The target is the glycine cleavage system H protein from Bacteroidota.

Target sequence: MKIPKNLLYTEDHEWVRLENDTAYIGITDFAQRELGEIVYVEIGTPGEVLKQHGIFGTVEAVKTVSDLFLPIAGKILEINPKLETNPELVNSDPYGEGWMIKMKIENLFDIEWLLRPDTYTCLIGL

Starting minibinder sequence: MRIRRFYEDGDVESEEELNEIRRLWYESLELRGKYSREERRERYFEALQDFLRRARAARGLRRQ

Every structure and effect described here comes from a computed prediction, not a measurement.

## I21V in the first helix

Is the I21V variant a better binder than the starting design? No, the two are predicted to be on par. The binder's Ile21 rests against the target's Val62, while valine, one carbon shorter, only grazes it. That contact seems to count for little. The starting sequence remains the working design, meaning the best so far and the base for the next substitution.

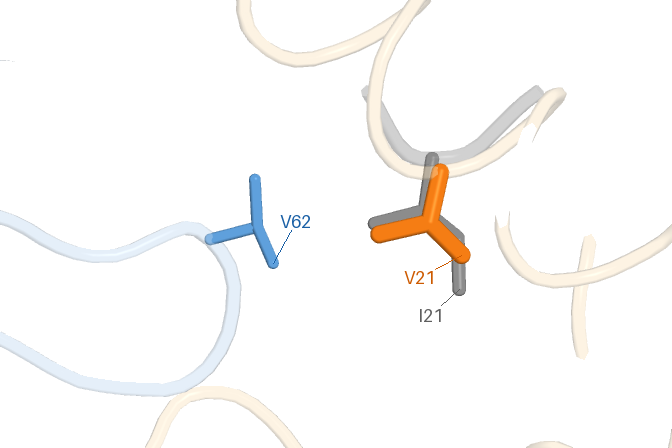
I21V beside the target's Val62, with the old side chain in gray, the new one in orange and the target in blue. Here and below, any dashes link polar atoms that lie close in one sampled model; a bond that most other predictions lack is treated as absent in the text.

## R41T in the second helix

Does R41T help or hurt? It helps predicted binding. The binder's Arg41 forms a salt bridge with the target's Glu60 and leans on its Val65, whereas threonine makes no lasting contact. However, the binder's Arg40 now pairs with Glu60, and this neighbor may simply be better placed for the job. R41T joins the working design.

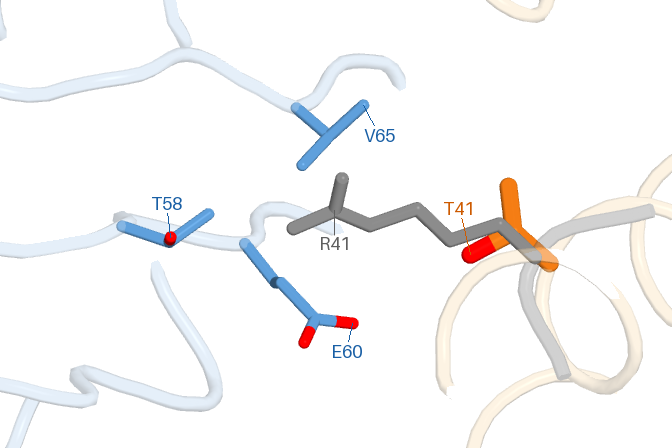
R41T with the target's Thr58, Glu60 and Val65.

## Y7Q in the loop after the strand

Is the Y7Q variant a stronger binder than the working design, or a weaker one? A far weaker one, by prediction. The binder's Tyr7 lies against the target's Val62 and Lys63, and with glutamine there the binder cannot be placed reliably. A broad ring probably covers the valine and the lysine's hydrocarbon stem in a way that a flexible amide cannot. Tyr7 stays.

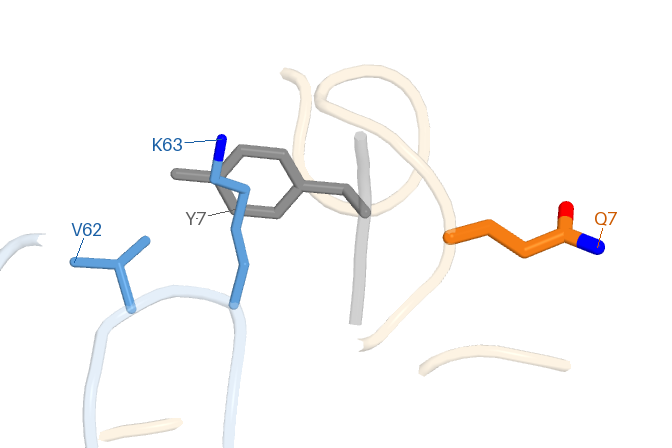
Y7Q next to the target's Val62 and Lys63.

## R40E in the second helix

Does R40E make a better binder than the working design? No, it is predicted to make a much poorer one. The binder's Arg40 supplies the salt bridge to the target's Glu60, and the variant has no dependable bound position. Reversing the charge likely turns attraction into repulsion, and the working design keeps its arginine.

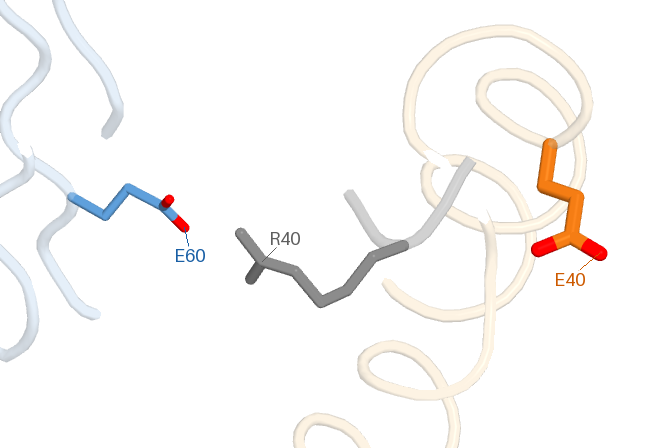
R40E laid onto the working design's pose, near the target's Glu60.

## R32Y between the helices

Does R32Y help or hurt? It hurts predicted binding badly. The binder's Arg32 lies against the target's Tyr40, but with tyrosine in this loop no convincing complex emerges. Arginine's flat, charged tip suits an aromatic partner, and a stiffer ring may be unable to take up the same position. The substitution is dropped.

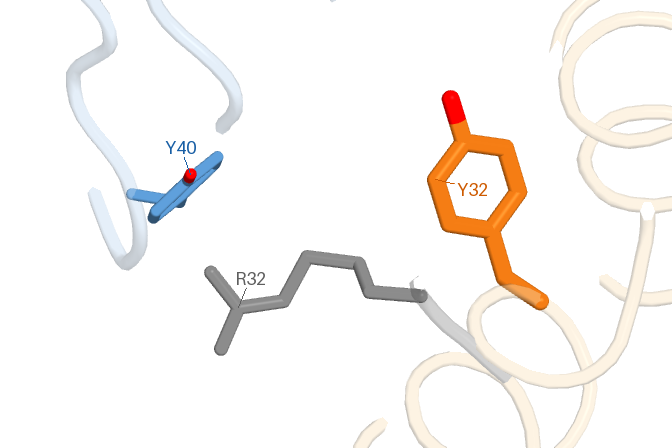
R32Y overlaid on the working design's pose, beside the target's Tyr40.

## I3V in the strand

Which better describes the I3V variant, stronger or weaker? Neither, as its predicted binding is about the same. Valine touches the target's Leu35 and Thr64 just as isoleucine does, and the binder's Met1 picks up a contact with the target's His13. Both side chains are branched, hydrophobic and comfortable in strands, which may explain the tolerance. Ile3 remains.

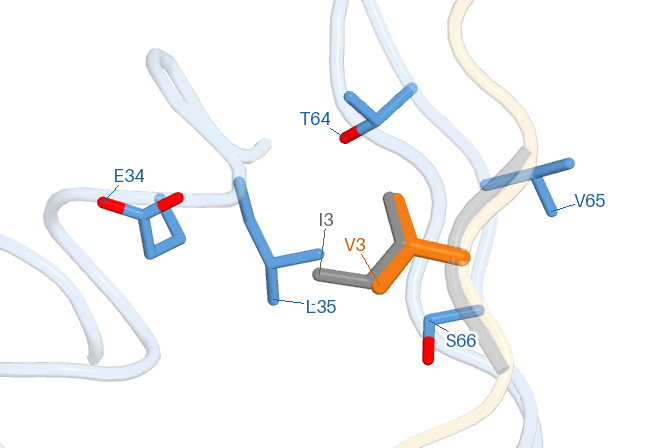
I3V among the target's Glu34, Leu35, Thr64, Val65 and Ser66.

## R37A in the second helix

Is the R37A variant a better binder than the working design? No, it is predicted to be far poorer. The binder's Arg37 rests on the target's Thr58, and trimming it to alanine leaves the binder's placement uncertain. Losing a positive charge near an acidic surface may contribute, but the Thr58 contact alone does not explain so large a drop. Arg37 is kept.

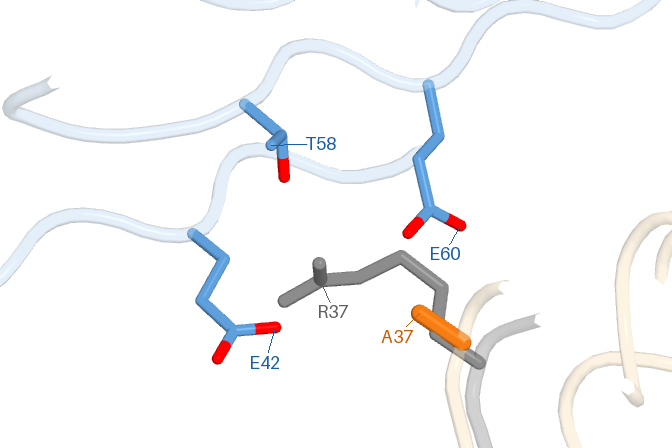
R37A with the target's Glu42, Thr58 and Glu60.

## Y7E in the loop after the strand

Does Y7E help or hurt? In the prediction, it hurts severely. The binder gives up the ring that covers the target's Val62 and Lys63, and no reliable bound arrangement remains. Glutamate could in principle pair with that lysine, yet it fails as glutamine does. Together, the two variants suggest that this spot needs tyrosine's packing surface, so Tyr7 stays.

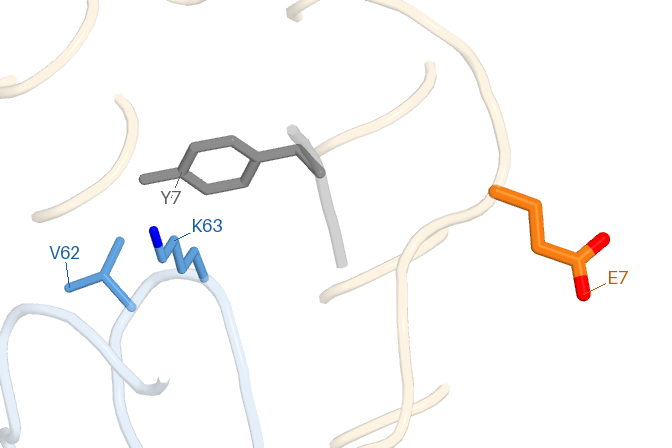
Y7E laid onto the working design's pose, by the target's Val62 and Lys63.

## F6I just past the strand

Is the F6I variant stronger or weaker than the working design? Its predicted binding is much weaker. The binder's Phe6 makes a backbone-to-backbone hydrogen bond with the target's Lys63 and lies along Lys63, Thr64 and Val65. With isoleucine, the binder finds no clear seat. Being hydrophobic is apparently not enough, and the flat ring may fit where a branched side chain does not. Phe6 is retained.

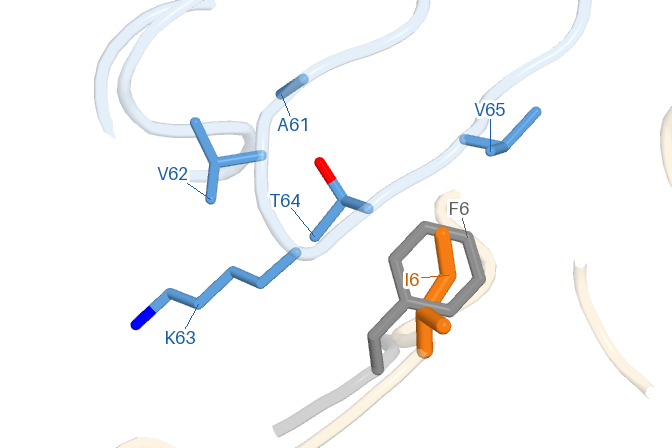
F6I along the target's Ala61, Val62, Lys63, Thr64 and Val65.

## T41L in the second helix

Is the T41L variant a better binder than the working design? Yes, it is predicted to be better. Where the binder's Thr41 has no consistent partner, leucine reaches the target's Glu60 and Val65. It plausibly restores the packing of the original arginine without putting a second positive charge beside the binder's Arg40. Leu41 is carried forward.

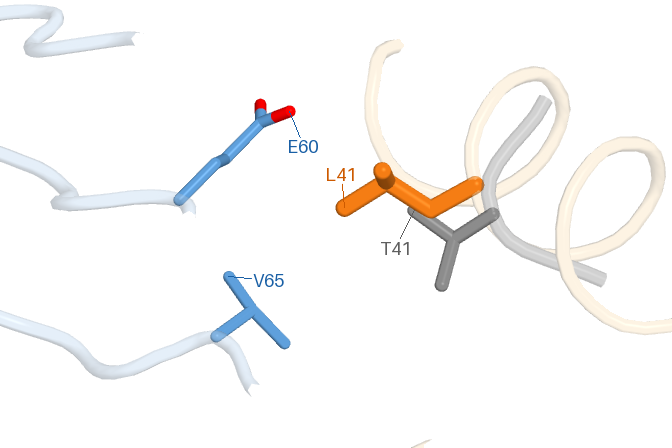
T41L with the target's Glu60 and Val65.

## L48V in the second helix

Does L48V help or hurt? It helps, according to the prediction. Neither leucine nor valine holds a contact with the target here, although the binder's Arg22 gains one with the target's Val62. The smaller side chain might let the binder's helices settle differently, but the contacts do not establish a cause. Val48 enters the working design.

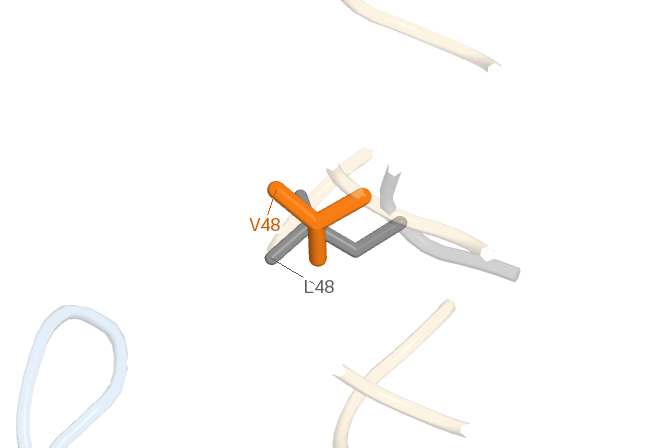
L48V, with no target residue close enough to be drawn.

## L41A in the second helix

Which better describes the L41A variant, a stronger binder or a weaker one? A weaker one, as modelled. Alanine loses leucine's contacts with the target's Glu60 and Val65. The binder's Trp25 also loses a hydrogen bond to Glu60, while its Arg32 gains packing against the target's Tyr40. Since leucine outperforms both alanine and threonine, nonpolar reach seems to matter here. Leu41 stays.

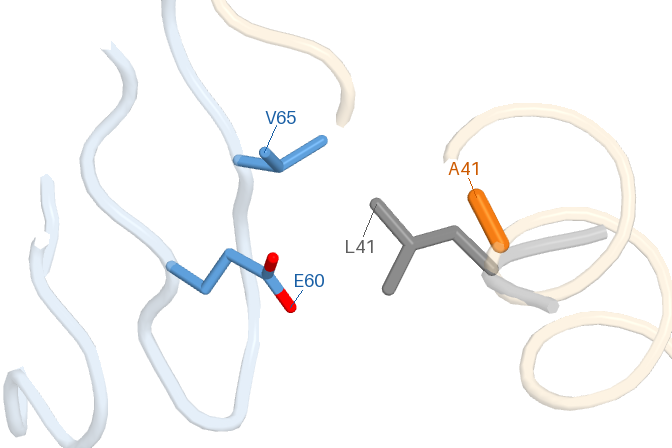
L41A beside the target's Glu60 and Val65.

## W25M in the first helix

Does W25M give a better binder than the working design? Yes, predicted binding improves. The binder's Trp25 touches the target's Val39 and Tyr40 and hydrogen bonds to its Glu60, while methionine keeps only the Val39 contact. In exchange, the binder's Leu29 settles against Val39 and Tyr40, and its Arg32 switches from hydrogen bonding with Tyr40 to packing against it. A slimmer, more flexible side chain may let these neighbors close in. Met25 is adopted.

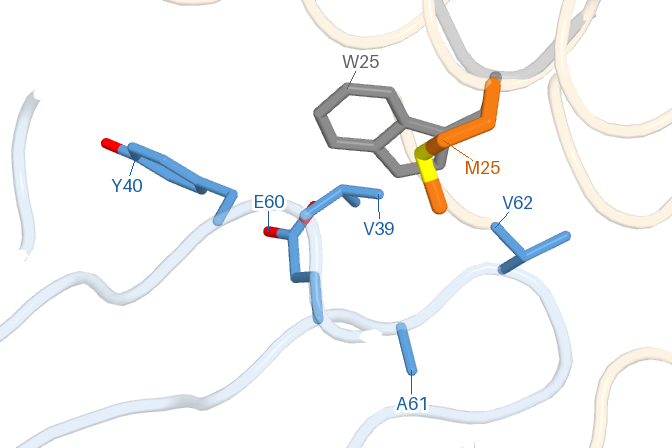
W25M among the target's Val39, Tyr40, Glu60, Ala61 and Val62.

## M1T at the N-terminus

Does M1T help or hurt? Neither, as predicted binding hardly moves. The binder's Met1 hydrogen bonds through its backbone to the target's Asp12 and nestles against Asp12, Ala31 and Leu35. Threonine only brushes the target's Asp12 and His13, which suggests that the contacts at this tip contribute little. The working design keeps Met1.

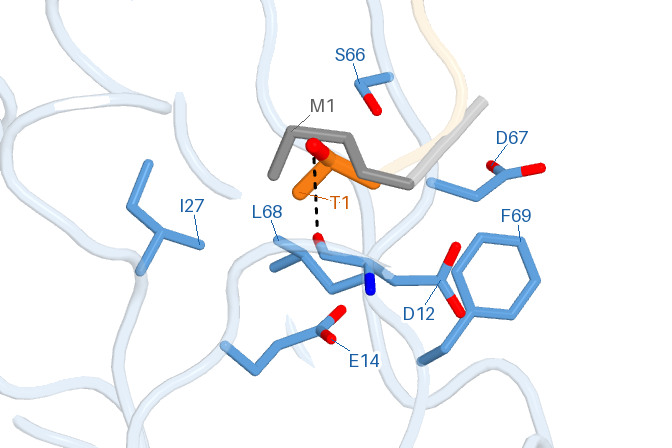
M1T with nearby target residues, including Asp12, Ile27, Ser66 and Phe69.

## R4V in the strand

Is the R4V variant a stronger binder or a weaker one? Neither, as it is expected to bind about equally well. Arginine and valine both touch the target's Val65 and share a backbone-to-backbone hydrogen bond with it. This position probably works mainly through its main chain, so the charge is dispensable. With nothing gained, Arg4 remains.

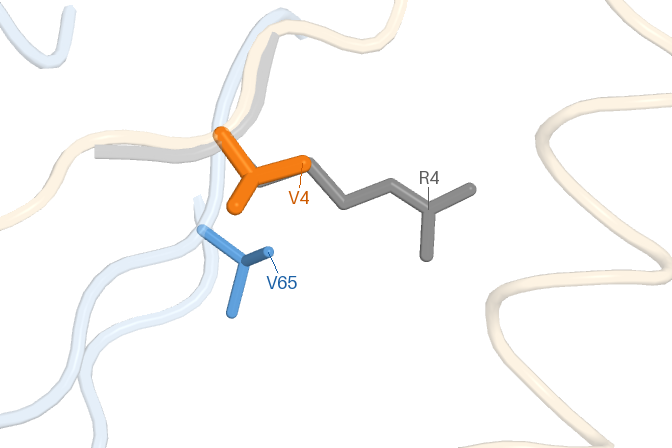
R4V next to the target's Val65.

## R37A in a changed background

Is R37A an improvement now that the binder carries Met25, Leu41 and Val48? No, it is predicted to be on par with the working design. Here the binder's Arg37 forms a salt bridge with the target's Glu42 and touches its Thr58, and alanine does neither. The same substitution is very costly in the earlier background, so the intervening changes may have made the interface less dependent on this arginine. Arg37 stays.

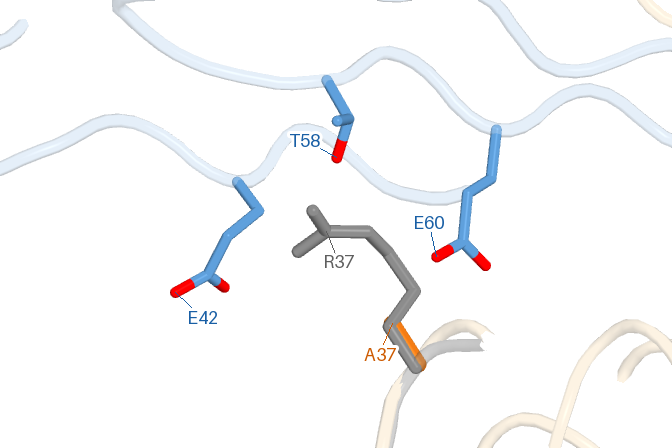
R37A near the target's Glu42, Thr58 and Glu60.

## What this target wants from a binder

The best design overall differs from the start by W25M, R41L and L48V. It is predicted to bind far better, with a confidently modelled interface.

Final sequence: MRIRRFYEDGDVESEEELNEIRRLMYESLELRGKYSREERLERYFEAVQDFLRRARAARGLRRQ

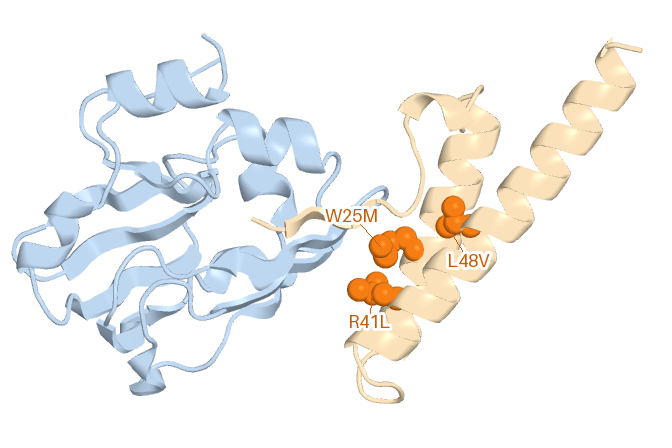
The whole final complex, with the target in pale blue, the binder in pale orange and the side chains that differ from the start as orange spheres.

The predictions favor a binder whose strand and following loop run along the target's Val62 to Ser66, held by backbone hydrogen bonds from binder positions 2, 4 and 6. The binder's aromatic Phe6 and Tyr7 appear central: isoleucine at 6, or glutamine or glutamate at 7, carries a heavy predicted cost. Positions 1, 3, 4 and 21 each tolerate the smaller side chain tried.

Around the target's Glu60 and Val65, the favored arrangement divides the work, with the binder's Arg40 supplying charge and Leu41 supplying nonpolar packing. Glutamate at 40 is strongly disfavored, and arginine, threonine and alanine all suit 41 less well. At the target's Val39 and Tyr40, the predictions prefer methionine to tryptophan at binder position 25, alongside Leu29, and strongly prefer arginine to tyrosine at 32.

Away from direct contact, valine is favored over leucine at binder position 48. Arginine remains the safer choice at 37, where the predicted cost of removing it depends on the rest of the binder.